# Designing a Minibinder Against beta-1,6-N-acetylglucosaminyltransferase

The target is beta-1,6-N-acetylglucosaminyltransferase from Providencia; the sequence shown may be one domain of it.

Target sequence: MNYVYAIICHKITNPLIFTVNHLLKSNKSIVLLHIDKKTPKIEREKIYSHLGKHSNLYYIEEQESIDVKWGNFSQIEVMLLLMKKALDFEFQYFSLISGDDIPILSRAC

Starting binder sequence: GEIIKMNFDLGGIRFEFKVEIDKDKNKPNLIESTTPDETMSFDPKDETVIITLKKDGKIIVISASYFMRIAKAYLKAKEKLQ

Every structure and every binding outcome described here was computed by a model; none was measured in a laboratory.

## 1. G11E

The first candidate carried one mutation, G11E, in a loop of the binder. Predicted binding was improved, and the mutation was kept, making a new parent sequence. Gly11 had made no lasting contact with the target. Glu11 lay against the target's Lys84 and Leu87 and formed a salt bridge with Lys84. The gain probably came from placing a negative charge beside a positive one.

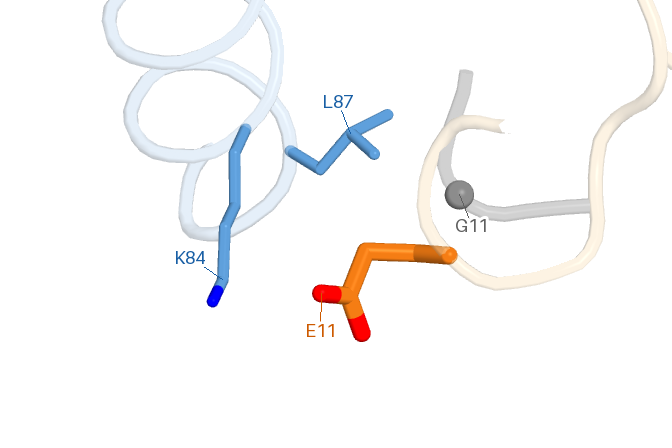
Close-up of G11E, with the old side chain in gray, the new one in orange and the target's Lys84 and Leu87 in blue. Only one of the repeated predictions is pictured each time, with dashes for its possible hydrogen bonds; some don't hold up in repeat predictions, and the text doesn't count them.

## 2. F8M and D46E

This candidate combined F8M, on the binder's first strand, with D46E, in a loop. Predicted affinity decreased, so the parent sequence stayed in place. Phe8 had rested on the target's Ile76, whereas Met8 touched Met79 instead. Asp46 had only grazed Ile104 and Arg107, and Glu46 lost even that. Methionine is hydrophobic but not aromatic, which may have weakened the contact at position 8, though the pair was not separated here.

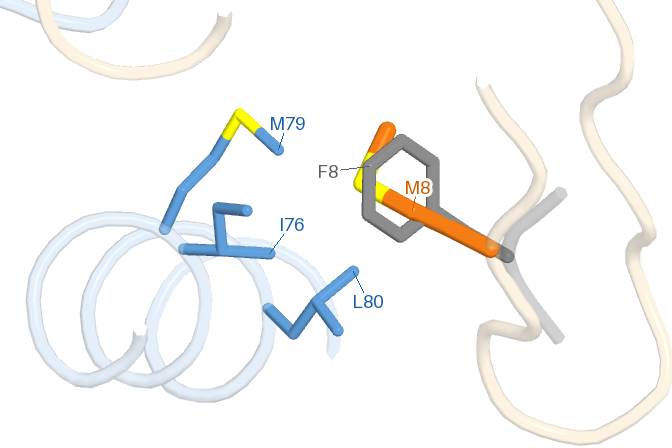
Close-up of F8M near the target's Ile76, Met79 and Leu80.

## 3. S63K and Y66M

Here S63K, on strand 6, was joined by Y66M, on the first helix. The predicted effect was strongly negative, and neither mutation was carried forward. In the parent sequence, Ser63 hydrogen-bonded to the target's Asp101. Tyr66 lay against Ile8, Gln75 and Leu96, and its side chain hydrogen-bonded to the backbone of Gln75. The model could not place the new complex with confidence, so the replacement contacts are unknown. By charge alone, a lysine near Asp101 might have seemed suitable, so this result does not show which mutation did the harm.

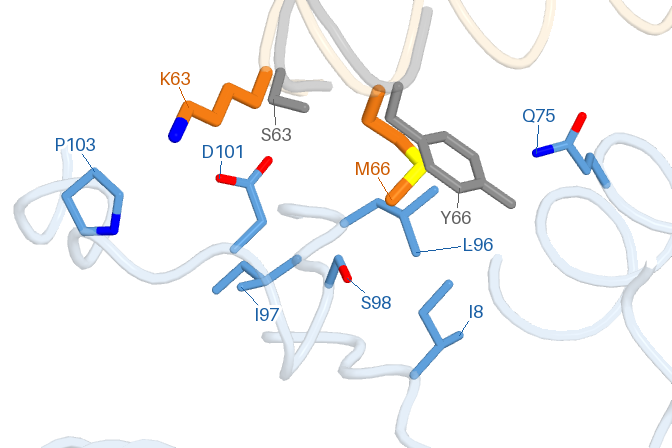
Close-up of S63K and Y66M, with target residues including Ile8, Gln75, Leu96 and Asp101.

## 4. Y66M

Y66M was then tried alone on the same parent sequence. Predicted binding was again greatly reduced, and the parent sequence was unchanged. This mutation was therefore enough to cause a large loss without any change at position 63. Tyr66 had covered Ile8, Gln75 and Leu96 of the target, and once more the model gave no reliable placement for Met66. The likely reason is the loss of the broad aromatic ring, which a flexible methionine does not replace.

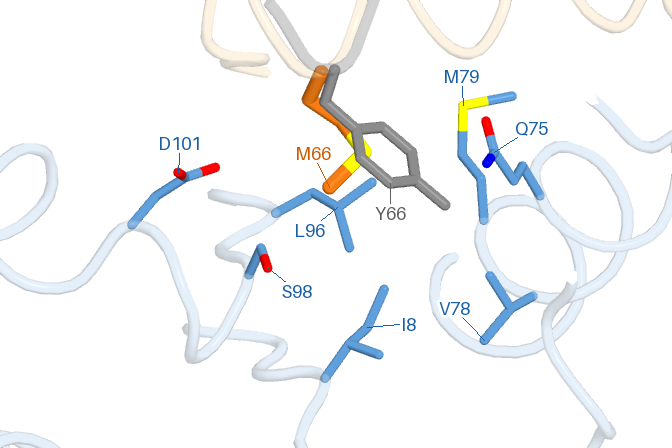
Close-up of Y66M, with target residues including Ile8, Gln75, Met79 and Leu96.

## 5. F15L and D46N

F15L, on strand 2, was paired with D46N, in the loop changed earlier. Predicted affinity was about the same, and the parent sequence was retained. Phe15 had sat against the target's Met83, which Leu15 touched only lightly. Asn46 lost the marginal contacts of Asp46 with Ile104 and Arg107. Elsewhere, Phe8 gained Met79 while Glu11 no longer lay against Lys84 and Leu87. These gains and losses may have roughly offset one another.

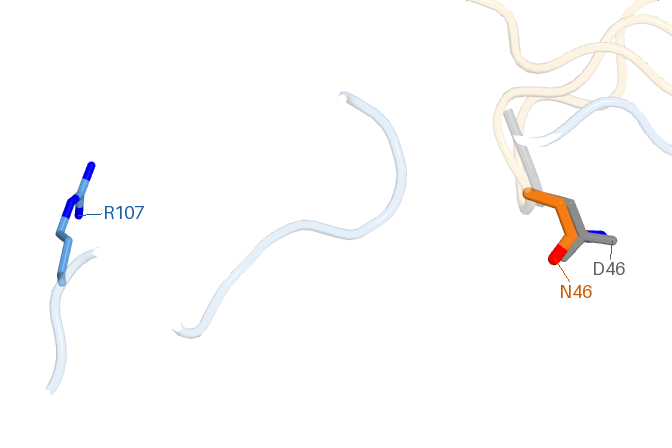
Close-up of D46N beside the target's Arg107.

## 6. F8Y and I60M

This candidate changed two hydrophobic strand residues: F8Y on strand 1 and I60M on strand 6. The predicted effect was negative and large, leaving the parent sequence as before. Phe8 had rested on Ile76 of the target, and Ile60 on Met83 and Phe94. With no trustworthy pose for the new complex, their replacements could not be examined. The polar hydroxyl of Tyr8 may have suited this hydrophobic patch poorly, but Met60 could equally have been responsible.

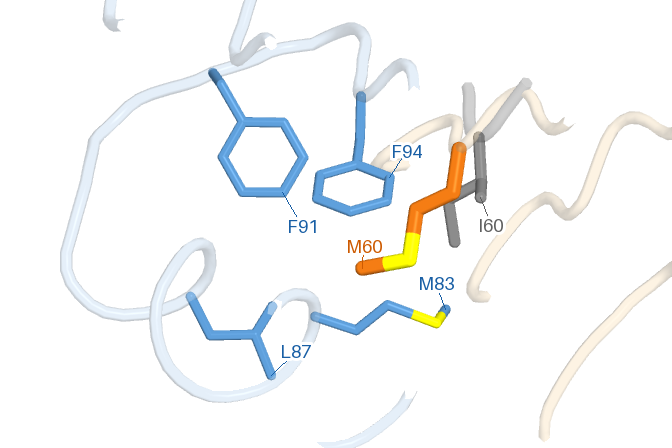
Close-up of I60M near the target's Met83, Leu87, Phe91 and Phe94.

## 7. I62L and Y74F

I62L, on strand 6, was combined with Y74F, on the first helix. Predicted binding was much reduced, and both mutations were dropped. Ile62 had made only slight contact with the target's Met79 and Leu96, while Tyr74 had lain against Ile76. The model did not settle on a dependable arrangement for the new pair. Both changes were chemically modest, and the earlier contacts do not explain so large a loss or show which residue caused it.

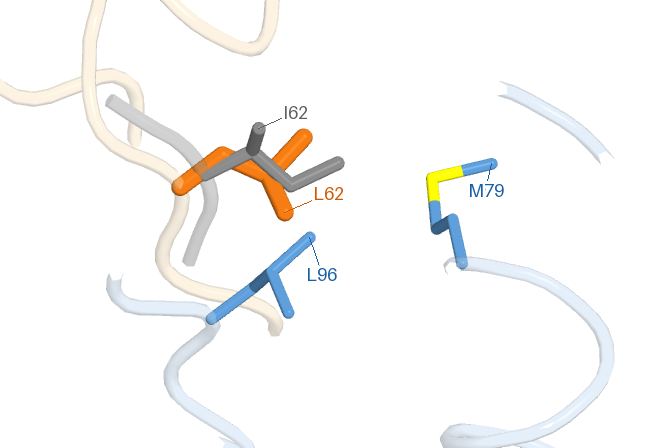
Close-up of I62L near the target's Met79 and Leu96.

## 8. R69L

The next candidate had a single mutation, R69L, on the first helix. Predicted affinity decreased sharply, and the parent sequence held its place. Arg69 had rested against the target's Trp70 and Gln75 while forming salt bridges with Asp100 and Asp101. Leucine has no charge to offer those two acids, which probably accounts for much of the loss. The new complex itself was not confidently modelled.

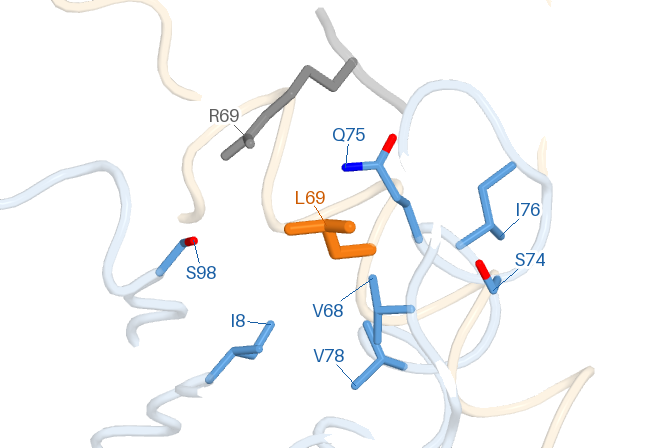
Close-up of R69L, with the variant laid onto the earlier design's pose and target residues including Gln75, Ile76 and Ser98.

## 9. L10V and F15L

L10V, on strand 1, was tested together with F15L, on strand 2. Predicted binding was improved, and this pair became part of the parent sequence. Leu10 had touched the target's Met83, Lys84 and Leu87; Val10 touched Leu80, Met83 and Lys84. Leu15 made a lighter contact with Met83 than Phe15 had, and Phe8 gained Met79. Both new side chains were smaller yet still hydrophobic, which may have eased the fit, but the gain cannot be assigned to either one.

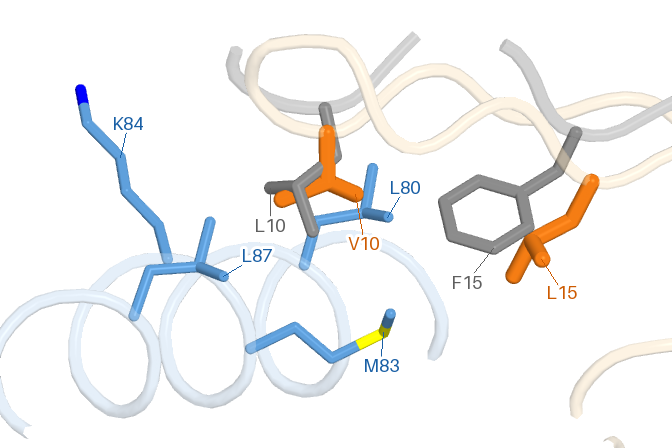
Close-up of L10V and F15L around the target's Leu80, Met83, Lys84 and Leu87.

## 10. K18V and N29R

This candidate joined K18V, on strand 2, with N29R, in a loop. The predicted effect was positive and large, and both mutations entered the parent sequence. Neither position had a stable contact with the target before or after the change. Elsewhere, Leu15 and Ile60 settled against the target's Met83, and Phe17 against Met79. Any benefit was therefore probably indirect, but the contacts do not reveal how it arose or which mutation mattered.

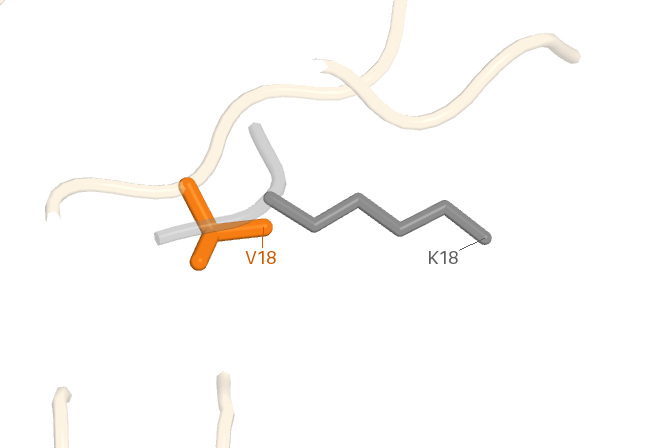
Close-up of K18V, where no target residue is close enough to be drawn.

## 11. P28I and S63P

P28I, in a loop, accompanied S63P, on strand 6. Predicted affinity fell heavily, and the parent sequence remained in use. Pro28 had not contacted the target, and Ser63 had only brushed Leu96 and Asp101. No confident placement emerged for the new complex. Such minor earlier contacts do not explain the scale of the loss, and the two mutations cannot be told apart here.

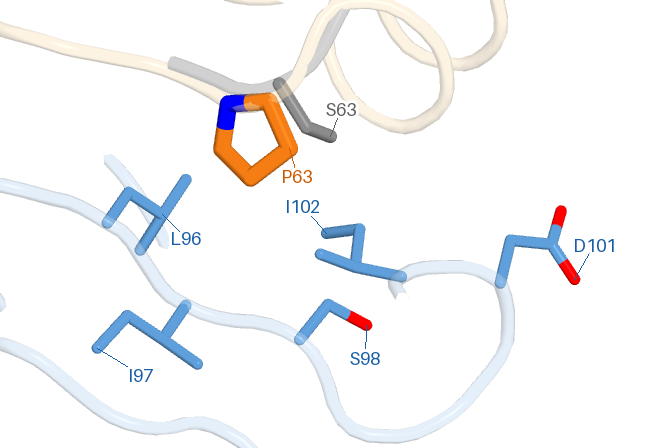
Close-up of S63P, with target residues including Leu96, Ser98 and Asp101.

## 12. K76N

K76N was a lone mutation on the first helix. Predicted binding was essentially unchanged, so the parent sequence was not replaced. Lys76 had made only a faint contact with the target's Gly71, whereas the side chain of Asn76 hydrogen-bonded to the backbone of Gly71. One added polar contact was perhaps too small a change to matter overall.

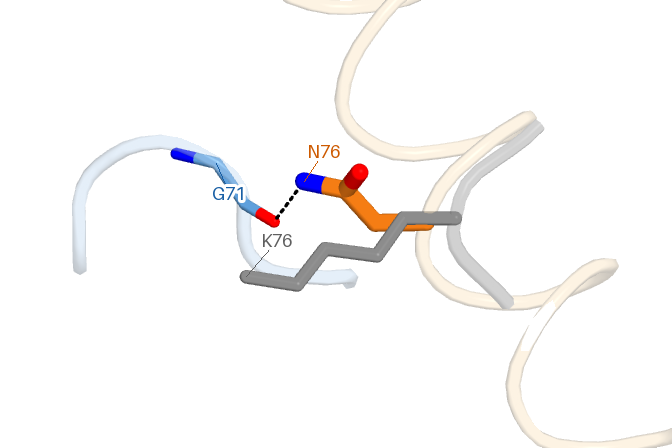
Close-up of K76N beside the target's Gly71.

## 13. F17W and Y66W

Two tryptophans were introduced together: F17W on strand 2 and Y66W on the first helix. The predicted effect was close to neutral, and the parent sequence was kept. Trp17 reached the target's Met83 as well as Met79. Trp66 still covered Ile8, Gln75, Leu96 and Ser98, but lost the hydrogen bond to the backbone of Gln75. Lys76 gained a hydrogen bond to the backbone of Gly71, while Ile60 lost Phe94 and Ala73 lost Asn72. Retaining a large aromatic side chain at position 66 may explain why this candidate held up when Met66 had not.

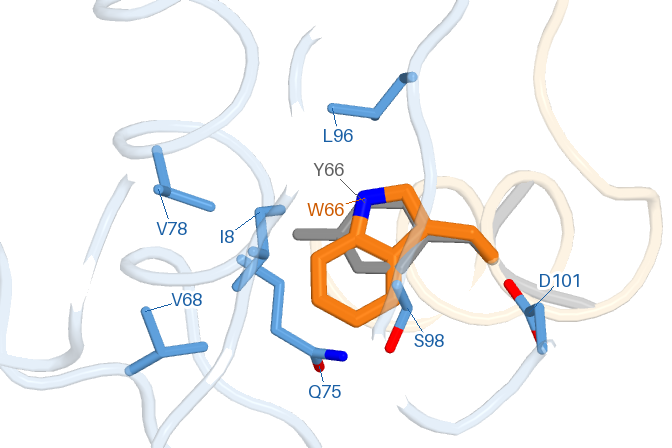
Close-up of Y66W, with target residues including Ile8, Gln75, Leu96 and Ser98.

## 14. A77E and E79Q

A77E and E79Q both fell on the first helix. Predicted affinity barely moved, and neither mutation was adopted. Ala77 had not contacted the target, whereas Glu77 lay against its Phe73. Position 79 made no lasting contact with either residue. A charged side chain against an aromatic ring probably offered little net benefit.

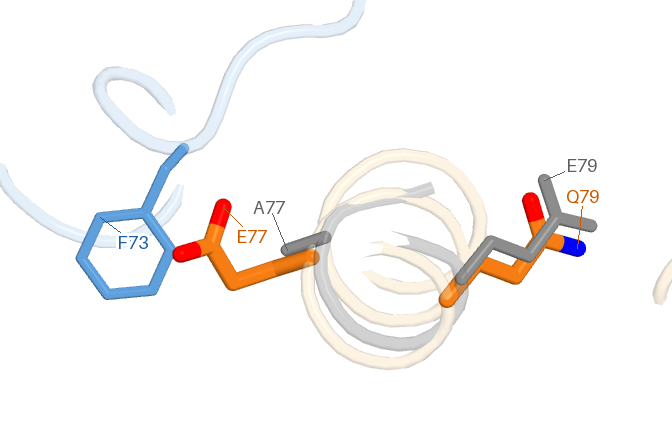
Close-up of A77E and E79Q near the target's Phe73.

## 15. V10L and D46E

V10L restored the original leucine on strand 1, while D46E altered the loop. Predicted binding was about equal to that of the parent sequence, which was left alone. Leu10 added Leu80 to the Met83 and Lys84 contacts of Val10, and position 46 had no stable contact in either form. Ile60 lost Met83, and Arg69 lost its salt bridge with Asp101. Valine and leucine are both hydrophobic, which may be why position 10 accepted either.

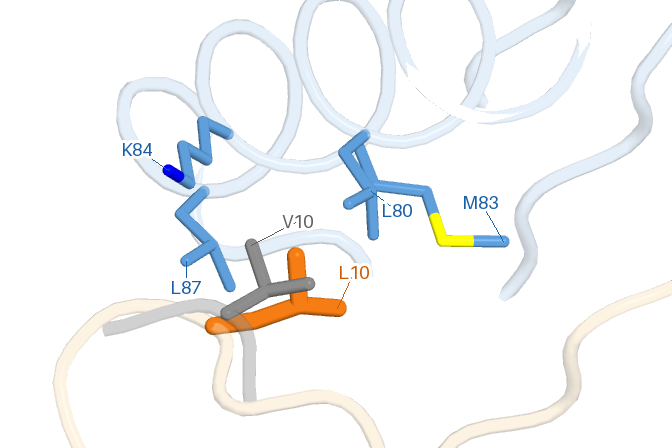
Close-up of V10L near the target's Leu80, Met83, Lys84 and Leu87.

## 16. S63P

S63P returned, this time alone. Predicted affinity was little altered, and the parent sequence stood. Ser63 had only skimmed the target's Leu96 and Asp101; Pro63 lay against Leu96, while neighboring Ile62 lost that same residue. One hydrophobic contact had in effect replaced another. Because S63P was tolerated by itself, the heavy loss seen with P28I probably depended on Ile28 or on the combination.

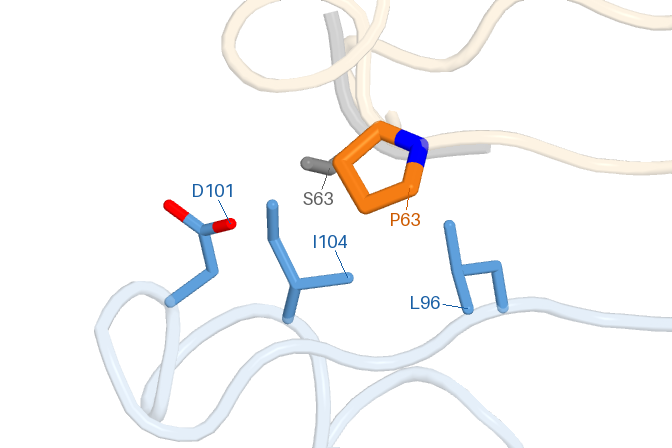
Close-up of S63P near the target's Leu96, Asp101 and Ile104.

## 17. F17M and V61L

F17M, on strand 2, was paired with V61L, on strand 6. The predicted effect was negligible, so the parent sequence carried on. Met17 kept Phe17's contact with the target's Met79. Leu61 lost Tyr93 but still touched Ser95, and its backbone hydrogen bonds with Phe94 and Leu96 survived. Ile60 also lost Met83. The new side chains were still hydrophobic, which may be why little changed.

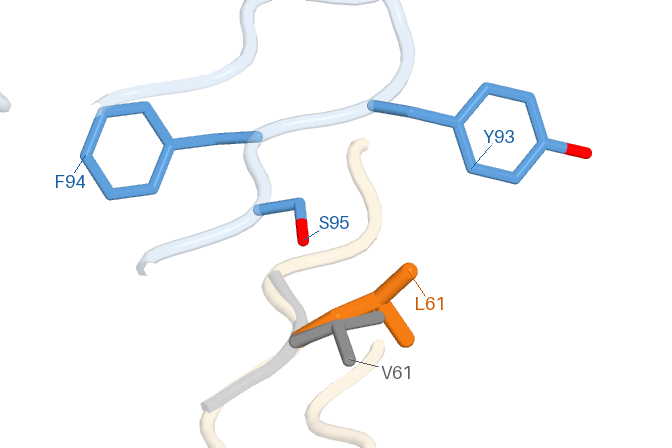
Close-up of V61L near the target's Tyr93, Phe94 and Ser95.

## 18. G57D and K76I

G57D, on strand 6, was combined with K76I, on the first helix. Predicted binding was improved, and the pair was taken into the parent sequence. Gly57 had made a backbone hydrogen bond to the target's Gln92, which Asp57 merely grazed. Ile76, by contrast, rested firmly on Gly71, where Lys76 had scarcely reached. Other contacts were lost: Glu11's salt bridge with Lys84, Asp56's backbone hydrogen bond to Gln92, and Tyr66's contact with Gln75. The hydrophobic contact at position 76 may have helped, but the contacts as a whole do not clearly account for the gain.

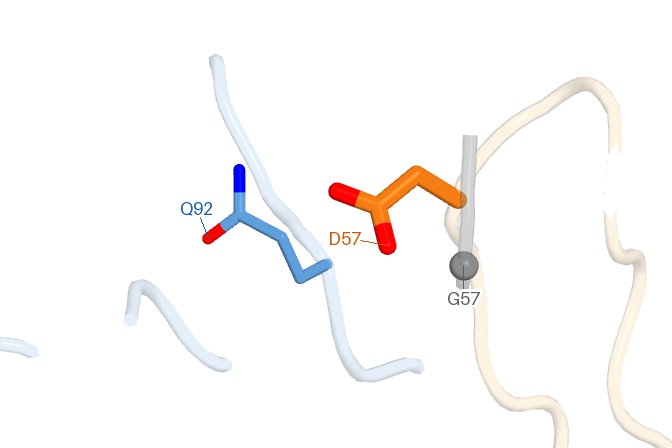
Close-up of G57D beside the target's Gln92.

## 19. K58W

The last candidate carried K58W, on strand 6. Predicted affinity dropped severely, and the parent sequence was not changed. Lys58 had lain against the target's Phe91, with its side chain hydrogen-bonded to that residue's backbone. Tryptophan is bulkier and lacks lysine's charged amine, so it probably could not fill the same role. The model offered no reliable pose for Trp58.

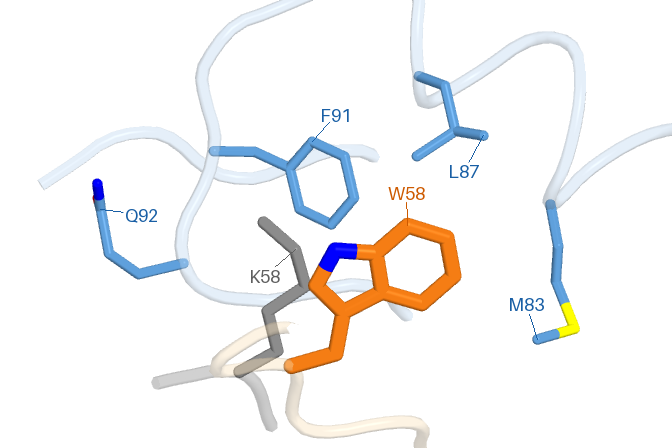
Close-up of K58W near the target's Met83, Leu87, Phe91 and Gln92.

## The final design

The best design overall was the candidate with G57D and K76I, which also carried G11E, L10V, F15L, K18V and N29R from earlier steps. Its predicted binding was far better than that of the starting sequence.

Final binder sequence: GEIIKMNFDVEGIRLEFVVEIDKDKNKPRLIESTTPDETMSFDPKDETVIITLKKDDKIIVISASYFMRIAKAYLIAKEKLQ

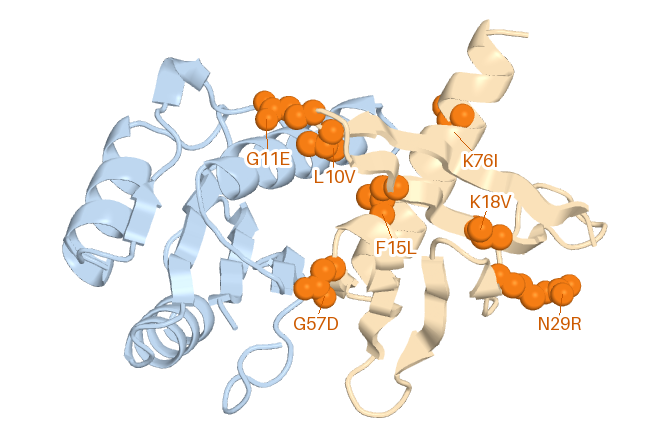
The whole final complex, with the target in pale blue, the binder in pale orange and the side chains that differ from the start as orange spheres.

## What this target wants from a binder

The predictions favor a binder that joins three kinds of contact. The first is strand pairing: the backbones of binder residues Ile59 and Val61 hydrogen-bond with the target's Gln92, Phe94 and Leu96. Beside them, Lys58 is best kept, since tryptophan there was strongly unfavorable when tested alone.

The second is hydrophobic cover over the target's Ile76, Met79, Leu80, Met83 and Leu87. Binder positions 8, 10, 15, 17, 60 and 70 supply it. Positions 10 and 17 appeared to accept more than one hydrophobic side chain, though always in paired tests. Phenylalanine at position 8 is the safer choice, because both pairs that altered it did worse, although neither isolated it.

The third is well-placed charge and aromatic bulk. Arg69 faces the acidic Asp100 and Asp101, and replacing it with leucine was costly. Position 66 favors a large aromatic residue: methionine failed alone, while tryptophan was tolerated alongside F17W. Glu11 near Lys84 helped when introduced, even though its salt bridge did not persist in every later model.

At the edges, position 63 tolerated proline, and position 76 accepted asparagine and, alongside G57D, isoleucine. Pairs that included I60M, I62L, Y74F or P28I fared badly, so those changes deserve caution until each is tested alone. The large gain from K18V and N29R, away from the interface, is a reminder that contacts alone do not explain every prediction.